The nanobody covered a surface formed by two helical stretches, their adjoining loops and a neighbouring patch of strands on its target, a bacterial formylmethanofuran dehydrogenase subunit E domain-containing protein. All structures and binding changes described here were computational predictions rather than observations.

Target sequence: MRDPLAELLGALEPGGTFRYTYEDAVKLSGHSCPTVAGAYLMTAVALRALYPDGVGVRGEVEVAMGGPPDDGGTGPMAQVIALLTGAAPQTGFGGLMGKFRRKDLLTFDPALRGRVRFRRVDTGAAVEVTYSPASVPPAPEMSPLMVAVLGGRATAEEQRRFGALWQARVRDILTGDPARVVQVARAA

Starting nanobody: QGQLVESGGGLVQPGGSLRLSCADAGDLSLSPLLAWYRQAPGKERELVARINILDITQYADFVKGRFTISRDNAKSTLYLQMNSLKPEDTAMYYCARKGLFPSLRDGFDYWGQGTRVTVSA

Predicted starting complex, target first:
Amino acid sequence: MRDPLAELLGALEPGGTFRYTYEDAVKLSGHSCPTVAGAYLMTAVALRALYPDGVGVRGEVEVAMGGPPDDGGTGPMAQVIALLTGAAPQTGFGGLMGKFRRKDLLTFDPALRGRVRFRRVDTGAAVEVTYSPASVPPAPEMSPLMVAVLGGRATAEEQRRFGALWQARVRDILTGDPARVVQVARAA
Amino acid sequence: QGQLVESGGGLVQPGGSLRLSCADAGDLSLSPLLAWYRQAPGKERELVARINILDITQYADFVKGRFTISRDNAKSTLYLQMNSLKPEDTAMYYCARKGLFPSLRDGFDYWGQGTRVTVSA
């Protein structure tokens, strides 16, 4: 993605881009899970729809999360989306002389009922994205393994198997057909 | 929405290489999922390789590292580099893509006409 603020302040050459990987989202969050994978994939799909010529611009997308910040995965998803888009909540950068504002580009709107809206500031073009991780269910063994691991009773083998199955589900989400877990619609 | 057009097929000796191309005027860059399929005479069409919106690739087991799928969004082109070709790779090769809107259907929304690959001594 391009970043005009980074260009202005010399962090990127004119026309340069930032590349954000799934690993960057994991480093931000401190874990790799269906929530972090979902946020990364939703954002990739949304930005492809909003920037069909492949040139996305950080800080020029507004994001509305479809739940309150303290609801389950909404907060963690918002953090990943903010990293990728430059759309920050009320704690973000206030701008320079009325330009390059990051603050208040990401908001929380429970009326969206779990959908996430991405909107280009320059054109008003918008999409809404829904994430359904249940379409890639956990392995049947995960419940008993999780109980053993969290209860301090797991063997080293059981702990390795728990981690392997956990990451296998994350891998399936990221490597598969996006339509299995992500739905996209144009919005007003 | 464009038409998918494959090219680069032909006759090649065992152990040889071919590079297949699939062009679509403007729509490949929007696709969340792109694939190559093949169909030998009298057989069902089968997946060869796919690449998703994150540029993550998957290959059929029979590929065994011999083929590489890639895309160039600036040229709106999908590629299949085929190395170490075997007679059993003889088939019609098709490119396929999924539309971004709507993306709810199983399978692929758009298919090319195919390009023939023949591997024989």

Numbering ran sequentially along each chain, without an antibody scheme. At the start, the binder's CDR1 lay against target R48, P52, D177 and P178. CDR2 spanned the target helix from Y40 to R48 and the segment L174 to G176. CDR3 formed a salt bridge with target D177 and reached the strand patch beside A49. Every change was made in the binder, and each mutant was built from and compared with the running best.

## Mutant 1: K98->R

K98->R in CDR3 was expected to reduce affinity sharply. The lysine had rested against target D177 and formed a salt bridge with it, whereas the mutant could not be placed reliably. Since arginine kept the positive charge, the size or geometry of the charged group probably mattered too.

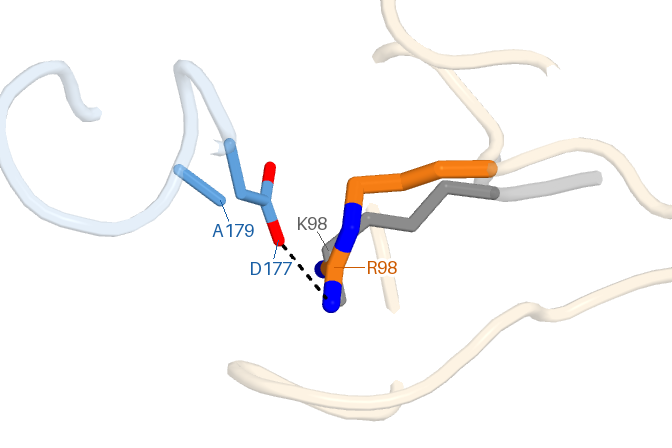
K98->R near target D177 and A179, with the old side chain gray, the new one orange and target residues blue. Each close-up shows one of several predicted models, with close polar atoms joined by dashes; the text counts only contacts that most of the models share.

## Mutant 2: S29->I and L54->K

Together, S29->I and L54->K were predicted to be highly damaging. Binder S29 had hydrogen-bonded through its backbone to target R48, while L54 had nestled against target Y40, L41 and L174. No dependable binding arrangement emerged. A charge on that hydrophobic patch was a plausible cause, although neither change was tested alone.

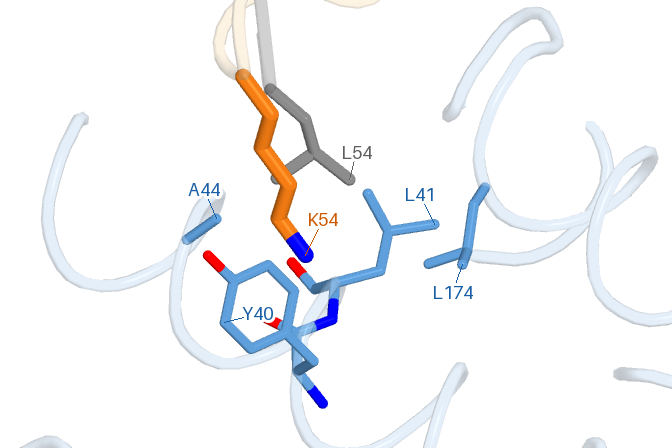
L54->K, overlaid on the earlier pose, beside target Y40, L41, A44 and L174.

## Mutant 3: K98->H

For K98->H, the prediction was a large loss of affinity. The binder's position became uncertain. Histidine, shorter than lysine and mostly uncharged at neutral pH, probably could not maintain the salt bridge to target D177.

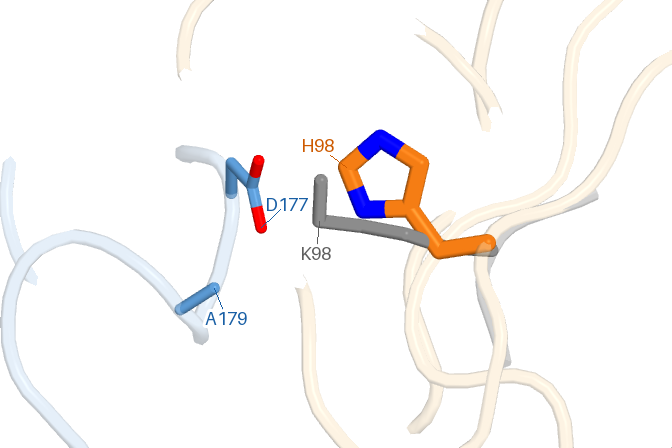
K98->H, overlaid on the earlier pose, near target D177 and A179.

## Mutant 4: F101->W

F101->W in CDR3 was predicted to be severely damaging. The phenylalanine had sat among target A49, V127, V184, A185 and R186, and the mutant yielded no trustworthy complex. The site may have been too snug for tryptophan's double ring.

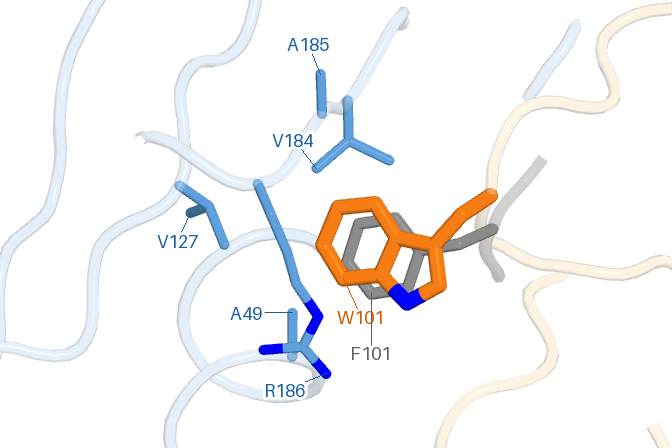
F101->W among target A49, V127, V184, A185 and R186.

## Mutant 5: P102->S

P102->S was expected to enhance affinity greatly, and this mutant replaced the start as the running best. The proline had made no consistent contact and the serine only grazed target Q183, but nearby binder L100 gained contact with target R48. Removing proline's backbone constraint may have let CDR3 settle more favorably.

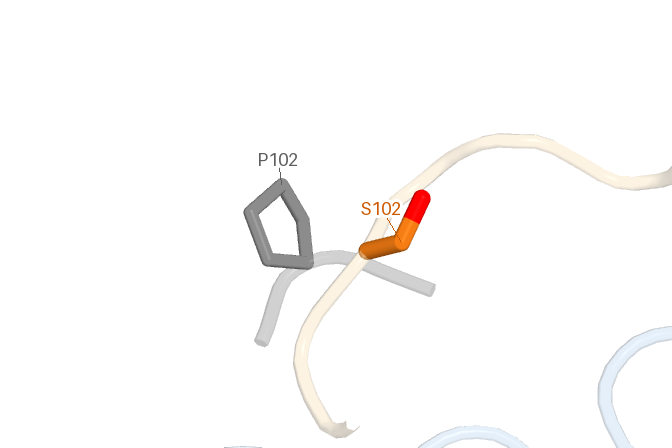
P102->S, with no target residue close enough to be drawn.

## Mutant 6: N52->W and I53->M

Combining N52->W with I53->M in CDR2 was predicted to be very damaging. Binder N52 had hydrogen-bonded to the backbone of target L174, T175 and G176, and I53 had leaned on target V45, R48 and P178. The mutant had no convincing placement. Tryptophan could hardly have reproduced the small amide's bonds, though methionine may have contributed.

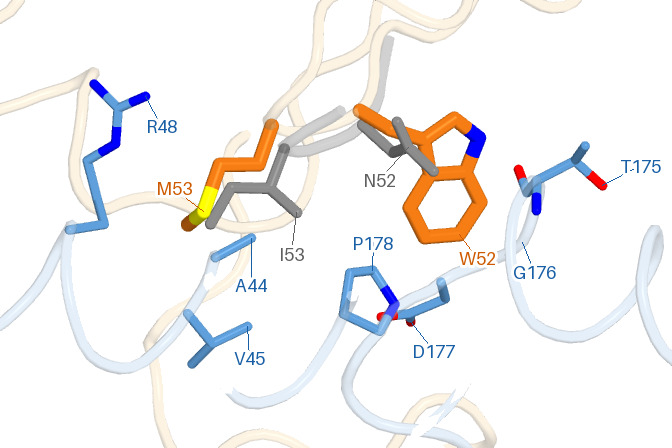
N52->W and I53->M, overlaid on the earlier pose, near target V45, R48 and T175 to P178.

## Mutant 7: R105->E

With R105->E, expected affinity fell steeply. The arginine had hydrogen-bonded to the backbone of target R180. Glutamate made no lasting contact, and binder K98 lost touch with target A179. Repulsion between the new negative charge and target D177 was one possible explanation.

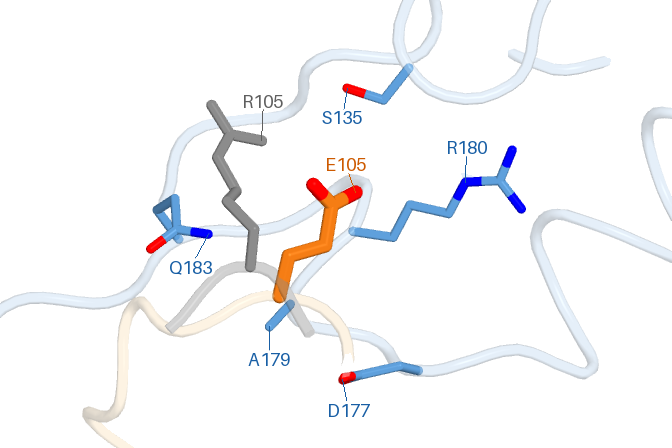
R105->E near target S135, D177, A179, R180 and Q183.

## Mutant 8: L30->Q and S103->K

The pair L30->Q and S103->K was predicted to be advantageous, and both entered the running best. Glutamine kept leucine's contacts with target R48 and P52 and added a hydrogen bond to the R48 backbone. The backbone of binder I53 also gained a bond to R48. Binder position 103 merely brushed target Q183 before and after, so the contacts pointed toward glutamine, but the two effects were not separated.

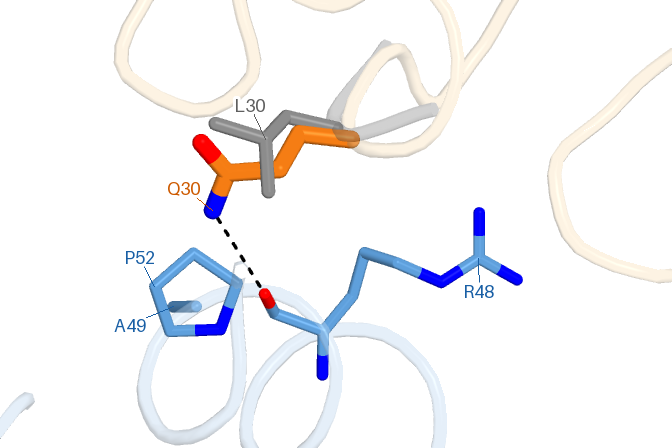
L30->Q beside target R48, A49 and P52.

## Mutant 9: P32->L

P32->L in CDR1 was expected to enhance affinity and was carried forward. Proline had touched target P178, whereas leucine also reached V45 and A179, probably filling nonpolar space between the helical stretches. Binder N52 gained contact with target P178 as I53 lost it, and binder R105 added a hydrogen bond to target S135.

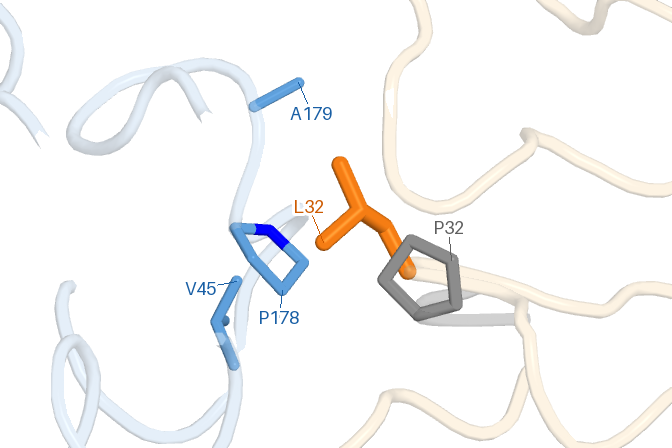
P32->L beside target V45, P178 and A179.

## Mutant 10: R105->L

R105->L was predicted to be tolerated, with no clear gain, so the running best stood. Arginine's hydrogen bonds to target S135 and the R180 backbone gave way to glancing contacts with D177, A179 and Q183, while binder Q58 gained a bond to target T175. The arginine's bonds thus seemed dispensable, suggesting that glutamate's earlier penalty came from its charge.

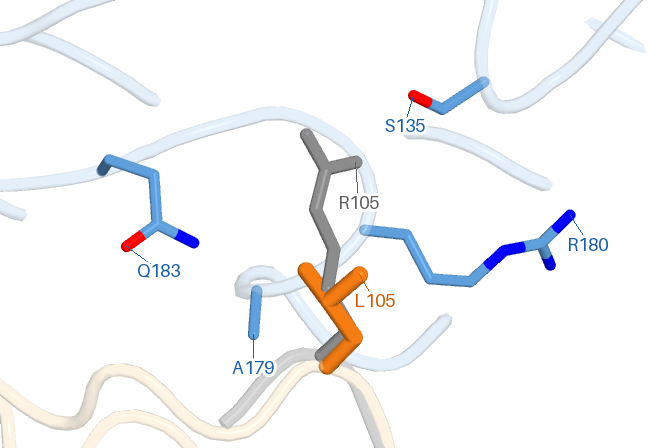
R105->L near target S135, A179, R180 and Q183.

## Mutant 11: L54->Y and L104->G

L54->Y with L104->G was expected to reduce affinity substantially. Tyrosine kept leucine's contacts, reached target A44 and hydrogen-bonded to the backbone of Y40 and L41. Binder L104 had skimmed target A179, while the glycine backbone bonded to target Q183. However, binder N52 lost its bond to target G176, I56 its contact with target L174, and R105 its bond to target S135. A bulkier ring or a looser CDR3 may have unsettled the surrounding interface.

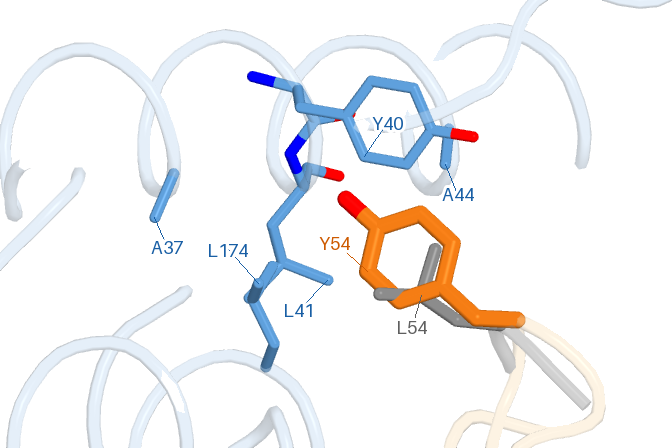
L54->Y beside target Y40, L41, A44 and L174.

## Mutant 12: N52->F and F101->A

N52->F and F101->A were jointly predicted to be highly damaging, and no reliable complex was obtained. The first removed the amide that bonded to the target backbone from L174 to G176, and the second removed the ring covering the strand patch. Either loss might have sufficed.

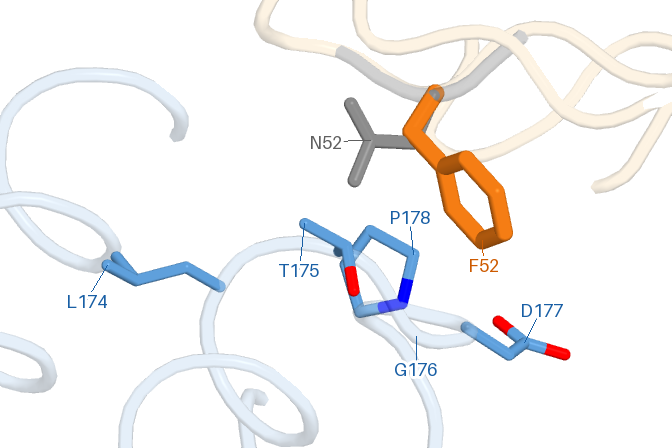
N52->F beside target L174 to P178.

## Mutant 13: L54->R

On its own, L54->R was expected to reduce affinity drastically. The binding arrangement was left unresolved. As in the lysine mutant, a long, charged side chain had replaced leucine against target Y40, L41 and L174, strengthening the inference that this patch disfavored a positive charge.

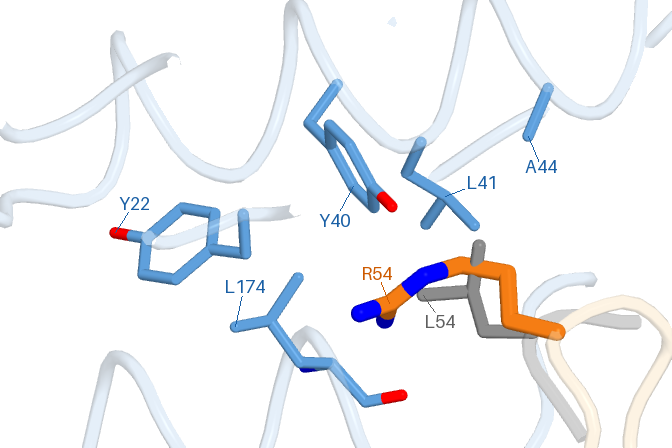
L54->R, overlaid on the earlier pose, near target Y40, L41, A44 and L174.

## Mutant 14: S29->Y and L54->W

Making both S29->Y and L54->W was predicted to be very damaging. Serine had only lightly touched target R48 and P52, while tyrosine lay against both and bonded to the backbone of target G54. Tryptophan added target A44 to leucine's contacts. Yet binder N52 lost its bond to target G176 and its contact with P178, and binder I53 left target V45. The resemblance to mutant 11 suggested that large rings at binder position 54 displaced CDR2, though neither ring was tested alone.

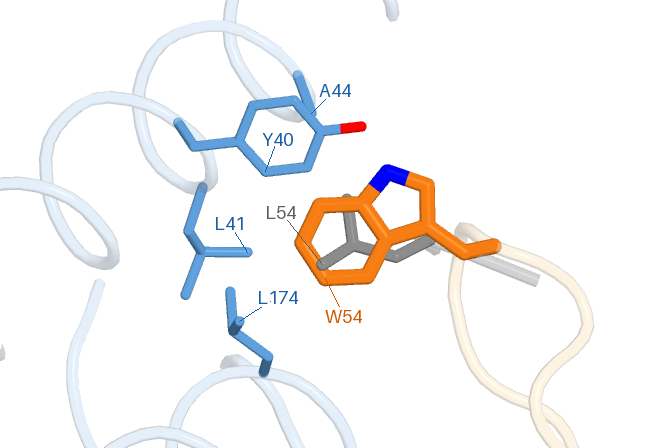
L54->W beside target Y40, L41, A44 and L174.

## Mutant 15: I53->V

I53->V left expected affinity about the same and was not retained. Valine preserved the contacts with target V45 and R48, touched P178 and hydrogen-bonded through its backbone to R48. A slightly smaller branched side chain apparently served equally well.

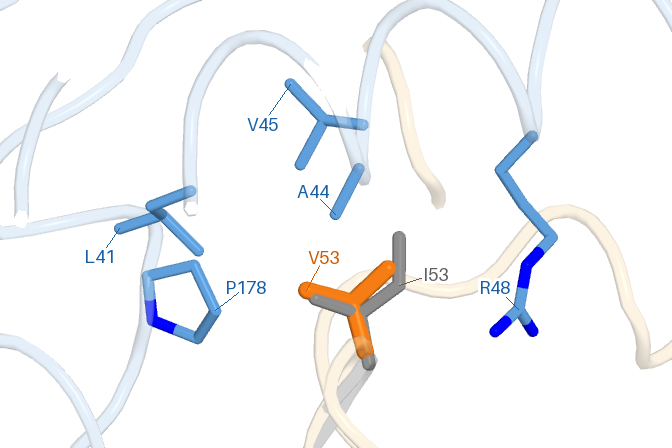
I53->V near target V45, R48 and P178.

## Mutant 16: L32->F and N52->V

L32->F paired with N52->V was expected to reduce affinity heavily. Phenylalanine kept leucine's contacts and added target V182, but valine merely rested on target T175, without asparagine's hydrogen bonds. Binder L33 and I53 gained contact with target P178 and Q58 bonded to the target T175 backbone, while I56 lost target L174. The missing amide seemed the likelier cause, although crowding by phenylalanine could not be excluded.

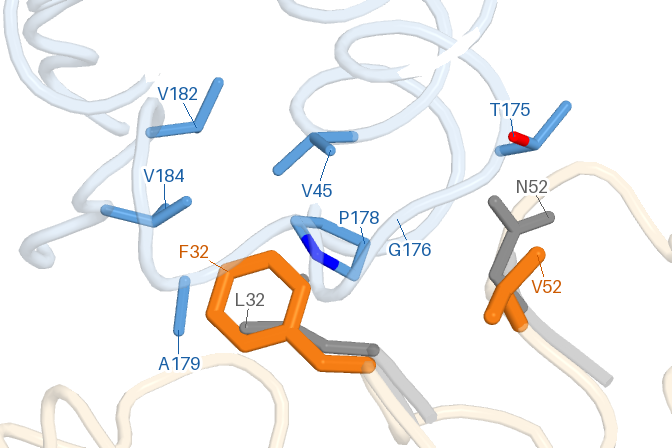
L32->F and N52->V near target V45, T175, G176, P178, A179 and V182.

## Mutant 17: S29->T and K98->S

The combination of S29->T and K98->S was predicted to be severely damaging, and the mutant could not be positioned with confidence. Binder S29 had been peripheral, whereas K98 had contacted target A179 and paired with D177. Losing the salt bridge was the more probable cause, consistent with the other K98 mutants.

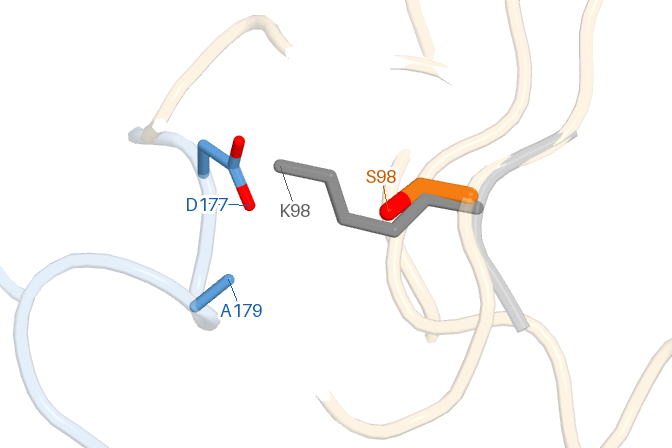
K98->S, overlaid on the earlier pose, near target D177 and A179.

## Mutant 18: R105->K

R105->K was predicted to be tolerated but did not displace the running best. Lysine hydrogen-bonded to the backbone of target A179 in place of arginine's bonds to S135 and R180, again suggesting that no particular bond was essential here.

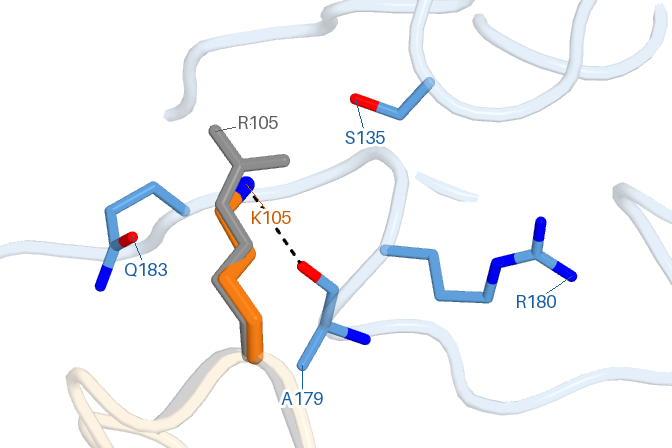
R105->K near target S135, A179, R180 and Q183.

## The best design and what the target favored

Mutant 9 was the best overall. It carried L30->Q, P32->L, P102->S and S103->K, and its predicted binding was far better than that of the start.

Final sequence: QGQLVESGGGLVQPGGSLRLSCADAGDLSQSLLLAWYRQAPGKERELVARINILDITQYADFVKGRFTISRDNAKSTLYLQMNSLKPEDTAMYYCARKGLFSKLRDGFDYWGQGTRVTVSA

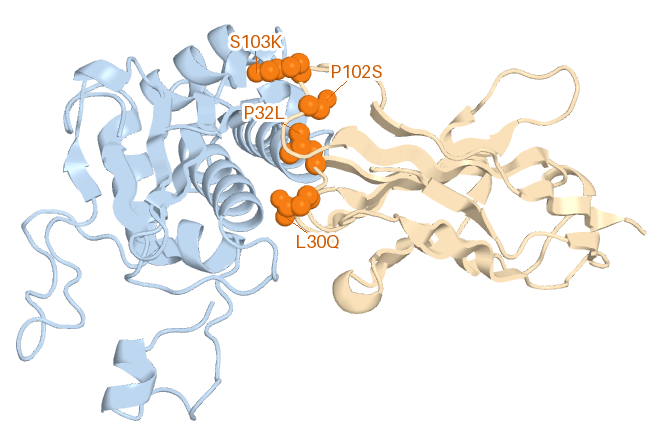
The final complex, with the target pale blue, the binder pale orange and side chains that differ from the start as orange spheres.

The predictions favored an interface carried by binder N52, L54, K98 and F101. These supplied, respectively, a small amide for the target backbone at L174 to G176, a medium-sized aliphatic group for target Y40, L41 and L174, a lysine for target D177, and a phenyl ring for the strand patch. The case for N52 rested on paired changes only.

Around that core, they favored serine over proline at binder position 102, leucine at 32, and glutamine at 30 together with lysine at 103. Binder position 53 accepted isoleucine or valine, and 105 accepted arginine, lysine or leucine. The predictions argued against replacing N52 or K98, resizing F101, placing a positive charge or probably a large ring at 54, and putting glutamate at 105. Extra local contacts brought no predicted benefit in mutants that also lost hydrogen bonds from binder N52.